User: What surface does this minibinder cover on its target, a response regulator from Gammaproteobacteria?

Target sequence: MSEHTDILSDAERAALAAVSAPPPARPVVLVVDDNPVNSEALMLYLKSKGIDGMTADGAQEALFKLHWEPRIALMITDLRMQPEDGLYLIHKVREMQEADRAALSIIVVSGDTDVKEAVDVMHLGVVDFLLKPVDLAKLLELVKRELKLA

Starting binder: MKKRKLTKKDKERLKELIKEIDKEIEKIKGTELYKELKKNEKKFLKLLEEAMKYGPGEEFMRALYALMMENFDQKFATKIAMIVFKAWEKLQ

Co-folded model of the target and the binder:
């Protein structure tokens, strides 16, 4: 095994340079849920279908990743999260200064909601609002359409 | 973005950043996150140094996040990068 305390390998340097260069970026789906079992399962499902994914365990982690990971092209968020909920998260995304961030495609998933909440979500311009249990084939179809994949 | 050699100013800025990171890390003492960071502390410090070669501004944070994601589990990498961001933000 090579020494792990050395400065970055050539492969790591090449990977960083590739992130800094302006090639066509592969889109990434951000899955947000405060239960990591749920977000990991959905992320792994999408990866098994050839779609790059990453997870966030709440609104603050999601906002951090949206700021520092420009490849995120679609967010799938649960509505019921702590300490800040999905509605808070969507509001913050729509308020972001970068136009492509503010216009991010968002799919909302919820086990329940009330009429006021549903109206608020709709007014924030989400792509779709899905009730649990989520039909994964339907979700995949939506994701592929939003990312413009075959 | 072009990588450059660390200047004396870069090294001093890195020392300041590490002091701020230490303050944030003390807030999580006793957690599993803290234990894992200490286990990997030497590697983490090397990545901070490598990220600083891209400059001290937003390029630093972008490079650091990418390096962390390449070298560590996603959950660990993200939580530590958020701590670094909090410390980095104070010095801007």
């Amino acid at each position: 095994m090579s020494e792990h305390t050395d400065i970055l390998s050539d492969a790591e340097r090449a990977a960083l340079a590739a992130v800094s260069a302006p090639p066509p970026a592969r889109p990434v789906v951000l899955v947000v849920d405060d239960n990591p079992v749920n977000s990991e399962a959905l992320m792994l499902y999408l990866k098994s279908k050839g779609i790059d994914g990453m997870t966030a365990d709440g609104a603050q982690e999601a906002l951090f990743k949206l700021h520092w990971e420009p490849r995120i092209a679609l967010m799938i968020t649960d509505l019921r999260m702590q300490p800040e909920d999905g509605l808070y998260l969507i509001h913050k995304v729509r308020e972001m200064q970068e136009a492509d961030r503010a216009a991010l495609s968002i799919i909302v998933v919820s086990g329940d909601t009330d009429v006021k909440e549903a109206v608020d979500v709709m007014h924030l311009g989400v792509v779709d609002f899905l009730l649990k249990p989520v039909d994964l084939a339907k979700l995949l179809e939506l994701v592929k359409r939003e990312l413009k994949l075959a | 973005m072009k990588k450059r050699k660390l200047t004396k100013k870069d090294k001093e800025r890195l020392k300041e950043l590490i002091k701020e990171i230490d303050k944030e890390i003390e807030k999580i003492k006793g957690t599993e996150l803290y234990k894992e960071l200490k286990k990997n502390e030497k590697k983490f410090l090397k990545l901070l140094e490598e990220a600083m070669k891209y400059g001290p501004g937003e390029e630093f944070m972008r490079a650091l996040y990418a390096l962390m994601m390449e070298n560590f589990d996603q959950k660990f990498a993200t939580k530590i990068a958020m701590i670094v961001f909090k410390a980095w933000e104070k010095l801007q």

Expert: It covers a mostly helical patch of aromatic and charged side chains, plus part of a neighbouring strand, using its third and fourth helices. All structures and outcomes here are computed, with none measured in a lab. Each mutant is compared with the template, meaning the best design so far.

User: If Lys46Glu/Met82Leu were made in the binder, would you expect stronger or weaker binding?

Expert: Weaker, by prediction. Binder Lys46, on helix 2, has no lasting contact with the target, while Met82, on helix 4, rests against target Glu61 and Phe64. The mutant cannot be placed reliably. Losing that packing may be the cause, but the two swaps are not separated here.

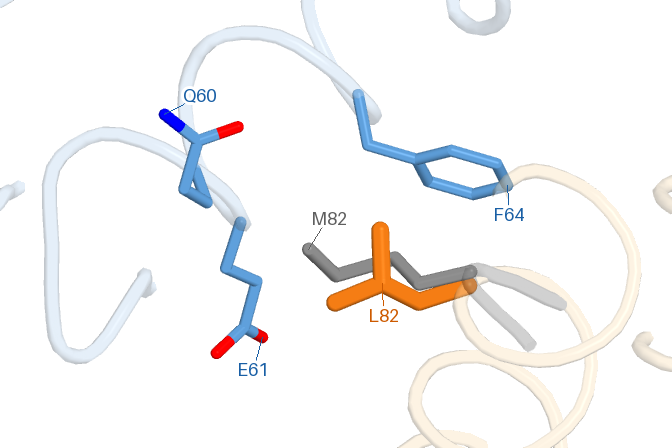
Met82Leu is shown with target Gln60, Glu61 and Phe64, the old side chain in gray, the new in orange and target residues in blue. In every panel, a dashed line is a polar contact in that particular model; a bond that most other predictions lack is treated as absent in the text.

User: Is Met82Lys alone predicted to bind more strongly or weakly than the template?

Expert: More weakly. The methionine's packing on target Glu61 and Phe64 gives way to an uncertain binding arrangement. A nearby glutamate apparently isn't enough to make lysine suit this template.

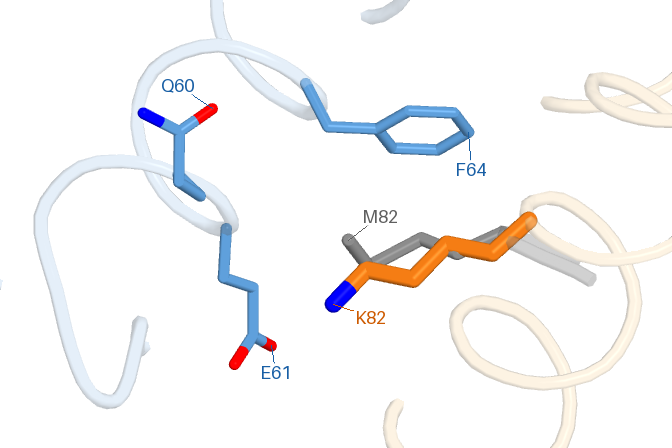
Met82Lys is shown with target Gln60, Glu61 and Phe64.

User: Would Lys46Ser make the binder better?

Expert: Probably not; predicted binding looks unchanged. Neither lysine nor serine at this helix 2 position keeps contact with the target, which may be why length and charge can be shed.

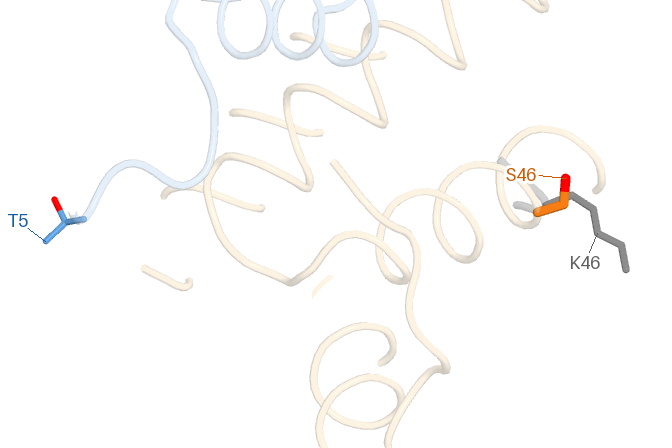
Lys46Ser is shown with target Thr5.

User: Assess whether Met1Leu damages binding to the target.

Expert: It doesn't; modelled binding is stable. The binder's first residue lies in a loop and has no regular partner on the target in either form. The binder shifts and its Met82 picks up target Gln60, without evident benefit, so the starting design remains the template.

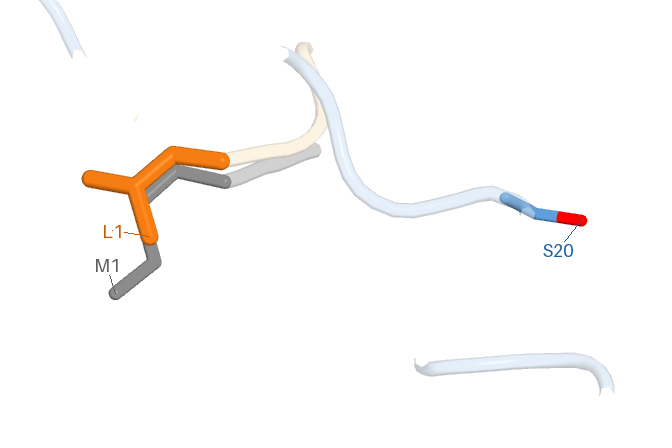
Met1Leu is shown with target Ser20.

User: Does Lys79Arg weaken or strengthen the predicted association?

Expert: It does neither. Lysine on binder helix 4 forms a salt bridge with target Asp57, and arginine keeps it. Both are long and positively charged, so they seem interchangeable here.

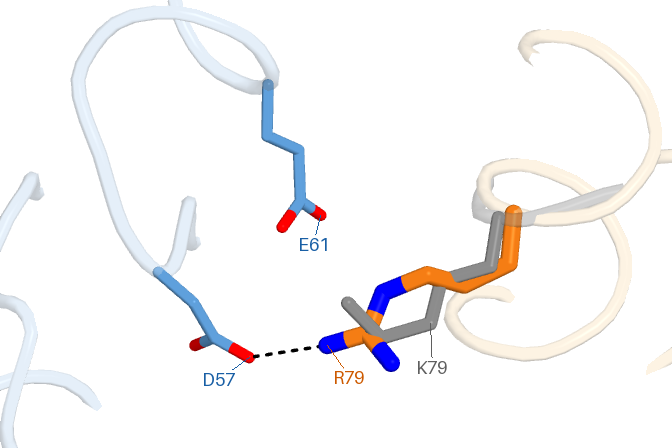
Lys79Arg is shown with target Asp57 and Glu61.

User: Can you tell me whether predicted binding gets worse or better with Gln74Glu?

Expert: Better, most likely. Glutamine on binder helix 4 lies against target Met54, whereas glutamate forms a salt bridge with target Lys65. Binder Met61 also gains contact with target Phe64. The swap adds a complementary charge with almost no change in shape, a plausible source of the gain. This mutant becomes the template.

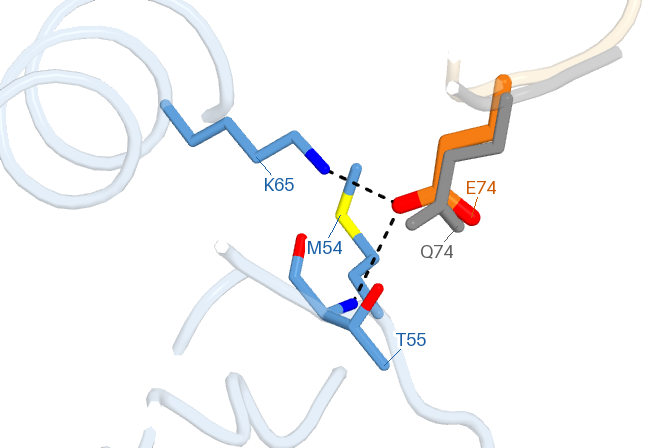
Gln74Glu is shown with target Met54, Thr55 and Lys65.

User: If Glu74Phe/Glu89Lys were made, would you call the result a stronger or weaker binder?

Expert: Much weaker, as modelled, with no dependable placement on the target. Phenylalanine cannot replace binder Glu74's salt bridge to target Lys65. Binder Glu89, further along helix 4, has no persistent contact to lose, so position 74 is the likelier cause, though either swap could contribute.

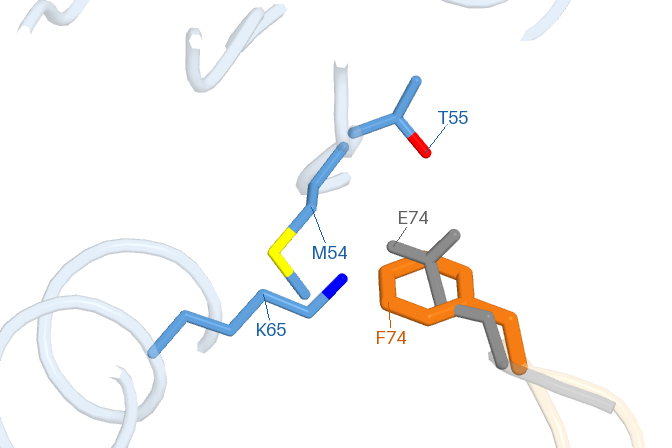
Glu74Phe is overlaid on the earlier design's pose, with target Met54, Thr55 and Lys65.

User: Is the Met61Phe mutant a stronger or weaker binder than the template?

Expert: It is predicted to be weaker. From binder helix 3, both side chains touch target Phe64 and Trp68. Elsewhere, binder Lys75 gains a hydrogen bond to target Thr55 but also comes close to target Lys65. The rigid ring may fit less well than flexible methionine, or the neighbouring positive charges may repel.

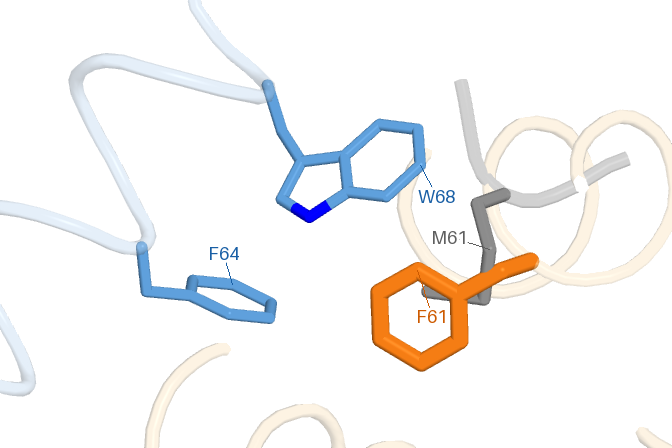
Met61Phe is shown with target Phe64 and Trp68.

User: Would Glu74Leu improve the binder?

Expert: Probably not; the prediction looks far worse. Leucine has no charge to pair with target Lys65, and no convincing bound arrangement emerges. As a lone swap, it suggests that a hydrophobic side chain is a poor substitute for the glutamate's salt bridge.

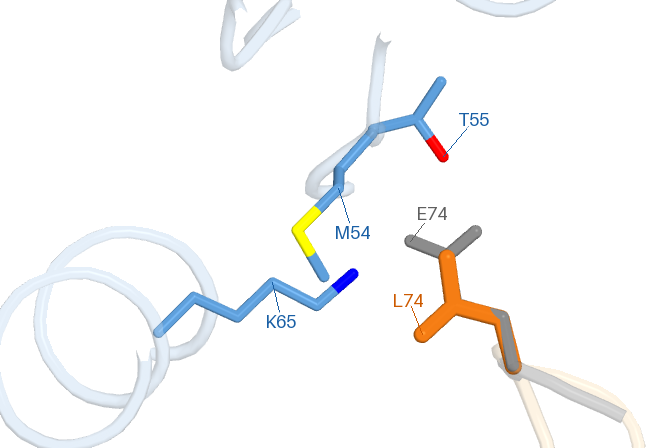
Glu74Leu is overlaid on the earlier design's pose, with target Met54, Thr55 and Lys65.

User: Assess whether Thr78Met harms binding.

Expert: It does; computed binding suffers badly. Threonine on binder helix 4 sits against target Glu61 and Lys65, and with methionine the binder's position becomes uncertain. The longer side chain may simply lack room there.

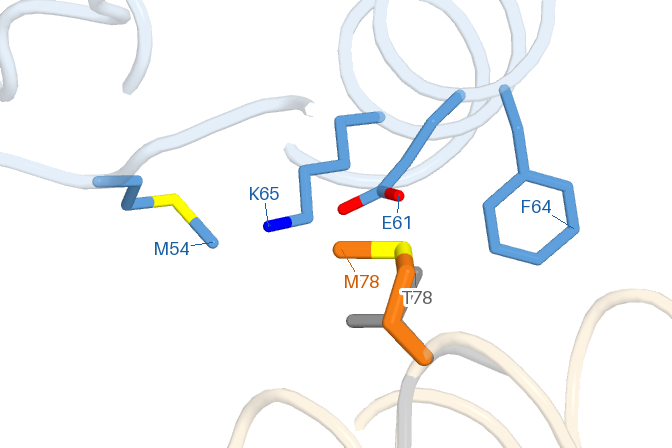
Thr78Met is overlaid on the earlier design's pose, with target Met54, Glu61, Phe64 and Lys65.

User: Does Glu74Ser/Phe85Tyr weaken or strengthen the association?

Expert: It weakens it in the prediction. Binder position 74 loses its salt bridge to target Lys65, and serine finds no lasting replacement. Tyrosine at 85, on helix 4, meets target Phe64 and Trp68 as phenylalanine does, and binder Ala66 gains contact with target Ala15. The lost bridge is a reasonable explanation, but the tyrosine's hydroxyl could also carry a cost.

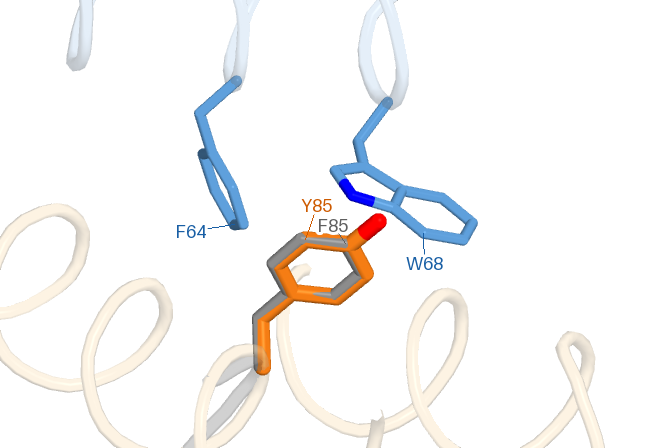
Phe85Tyr is shown with target Phe64 and Trp68, the old binder overlaid on the new pose.

User: Does predicted binding get worse or better with Tyr65Phe/Met82Lys?

Expert: Better, most likely. On binder helix 3, Tyr65 touches target Phe64 in the template, while phenylalanine also reaches target Lys65, Trp68 and Glu69. Binder Lys82 gives up methionine's contact with target Gln60, keeps Glu61 and Phe64, and adds a salt bridge to that glutamate. Binder Thr78 gains a hydrogen bond to target Lys65, although binder Met61 loses target Phe64 and binder Lys79 loses its bridge to target Asp57.

Met82Lys alone fares worse in the starting design, so its effect may depend on binder Phe65 or Glu74. Neither swap can take sole credit, and both enter the template.

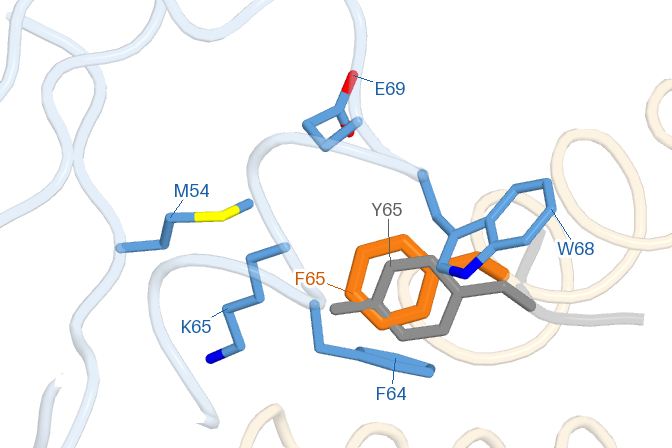
Tyr65Phe is shown with target Met54, Phe64, Lys65, Trp68 and Glu69.

User: If Glu58Tyr were made, would you expect a stronger or weaker binder?

Expert: Far weaker, by prediction. Glutamate on binder helix 3 leans on target Trp68 and lies near the similarly charged target Glu98. Tyrosine removes that possible repulsion, yet the mutant has no reliable docked position. Its bulky ring may not fit beside the tryptophan.

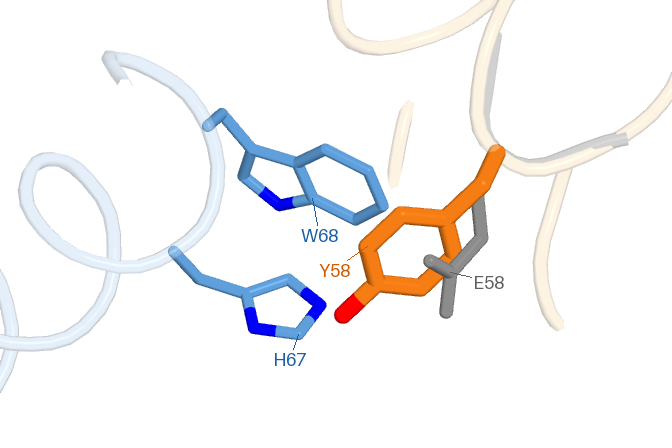
Glu58Tyr is overlaid on the earlier design's pose, with target His67 and Trp68.

User: Is the Glu74Val mutant stronger or weaker than the template?

Expert: Much weaker, as computed. Binder Glu74 now touches target Met54, hydrogen bonds to the backbone of target Thr55 and pairs with target Lys65. Valine's short, nonpolar side chain can make neither polar interaction, which probably explains why the binder cannot be placed with confidence.

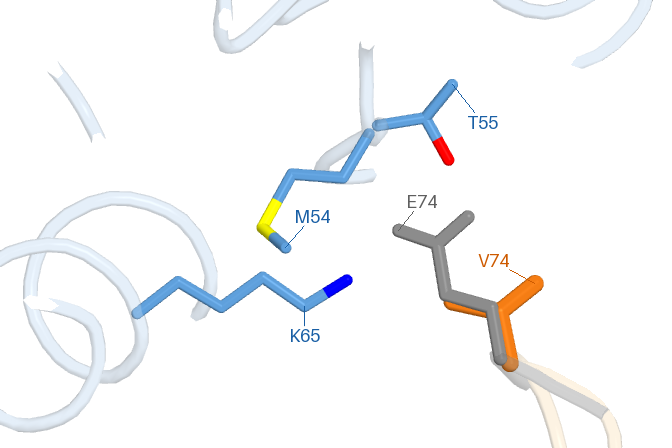
Glu74Val is overlaid on the earlier design's pose, with target Met54, Thr55 and Lys65.

User: Would Ala81Leu make the binder better?

Expert: Probably, yes, and by a large predicted margin. Both residues contact target Phe64 from binder helix 4, and the binder shifts with the swap. Leucine offers more nonpolar surface, so it may fill space beside the ring that alanine leaves empty. Leu81 joins the template.

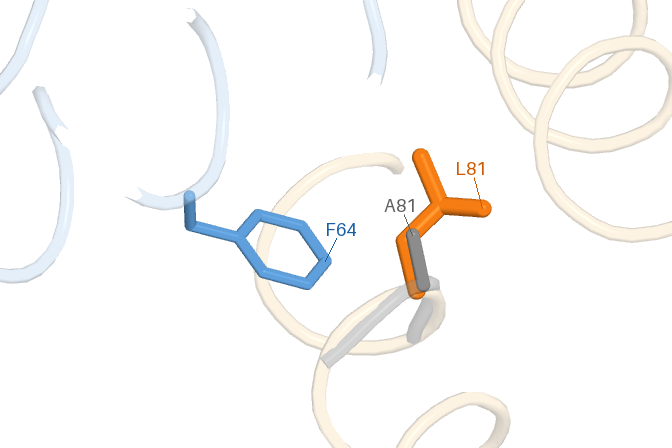
Ala81Leu is shown with target Phe64.

User: Assess whether Trp88Tyr damages binding.

Expert: It does; predicted binding suffers. Tryptophan on binder helix 4 reaches target Trp68, while the smaller tyrosine holds no steady contact. The binder moves, bringing its Phe65 and Met69 against target Met54 and its Lys75 into a salt bridge with target Glu40. These gains apparently fail to offset the lost aromatic contact.

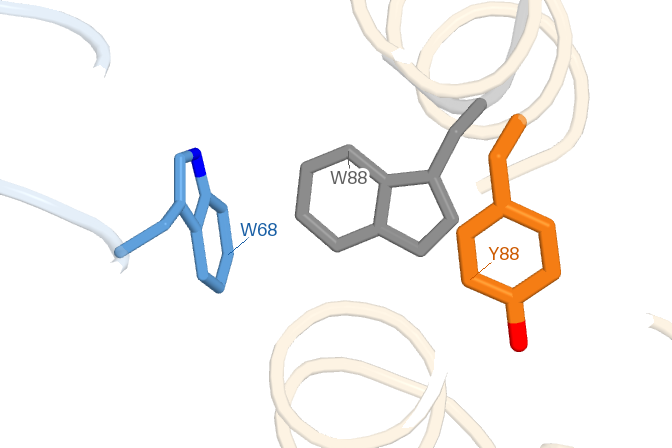
Trp88Tyr is shown with target Trp68.

User: Does Glu58Val weaken or strengthen the modelled association?

Expert: It weakens it greatly. Valine touches target Trp68 just as glutamate does, so the contacts don't explain the drop. Since tyrosine also fares badly at binder position 58, glutamate's charge or flexible shape may matter.

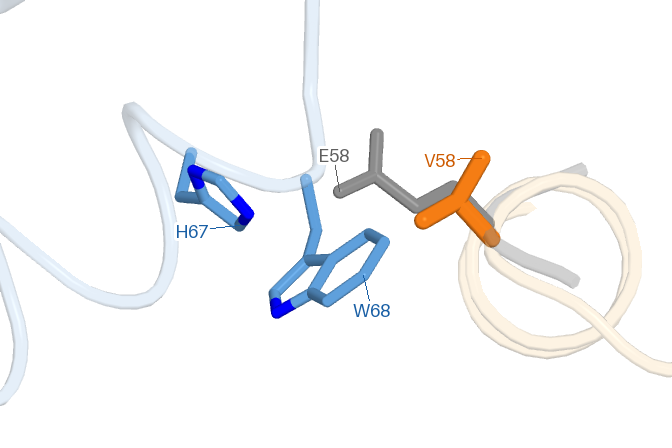
Glu58Val is shown with target His67 and Trp68.

User: Can you tell me whether expected binding gets worse or better with Phe85Met?

Expert: Worse, most likely. Methionine on binder helix 4 keeps the contacts with target Phe64 and Trp68, though the binder shifts. A flat, rigid phenyl ring may fit those aromatic neighbours better than a flexible chain.

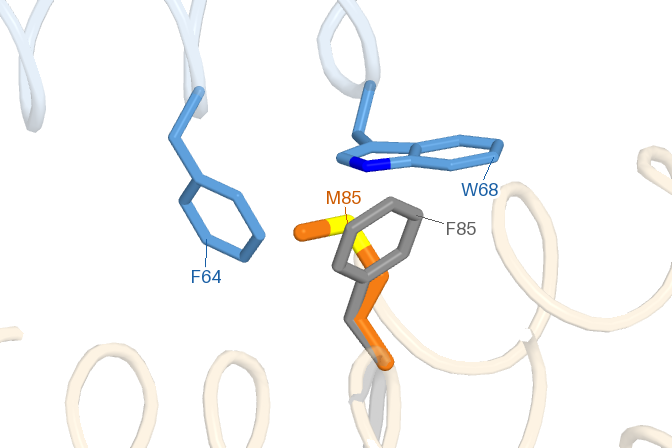
Phe85Met is shown with target Phe64 and Trp68.

User: Which design comes out best overall?

Expert: The one carrying Tyr65Phe/Gln74Glu/Ala81Leu/Met82Lys. It is predicted to bind far better than the starting design, with a confidently modelled interface.

Its sequence: MKKRKLTKKDKERLKELIKEIDKEIEKIKGTELYKELKKNEKKFLKLLEEAMKYGPGEEFMRALFALMMENFDEKFATKILKIVFKAWEKLQ

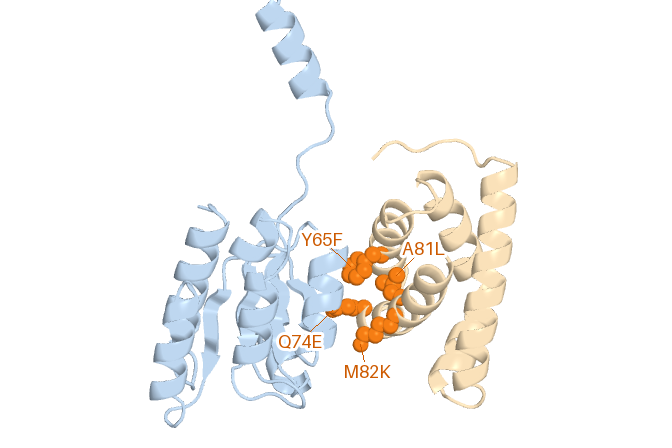
The whole final complex is shown with the target in pale blue, the binder in pale orange and side chains that differ from the start as orange spheres.

User: What does this target want from a binder?

Expert: The predictions favor close nonpolar packing around target Phe64 and Trp68. Binder Leu81 covers the former, Met61 and Trp88 the latter, and Phe65 and Phe85 span both. Shape appears to matter: leucine is preferred to alanine at 81, methionine to phenylalanine at 61, phenylalanine to methionine at 85, and tryptophan to tyrosine at 88.

Beside that patch, they favor matched polar partners. Binder Glu74 engages target Lys65 and the Thr55 backbone, and the binder's compact Thr78 hydrogen bonds to the same lysine. Binder Lys82 pairs with target Glu61, but is supported only in designs that also have Phe65 and Glu74.

The predictions argue most strongly against hydrophobic residues at binder position 74, methionine at 78, and tyrosine or valine in place of Glu58, even though that glutamate lies against an aromatic ring.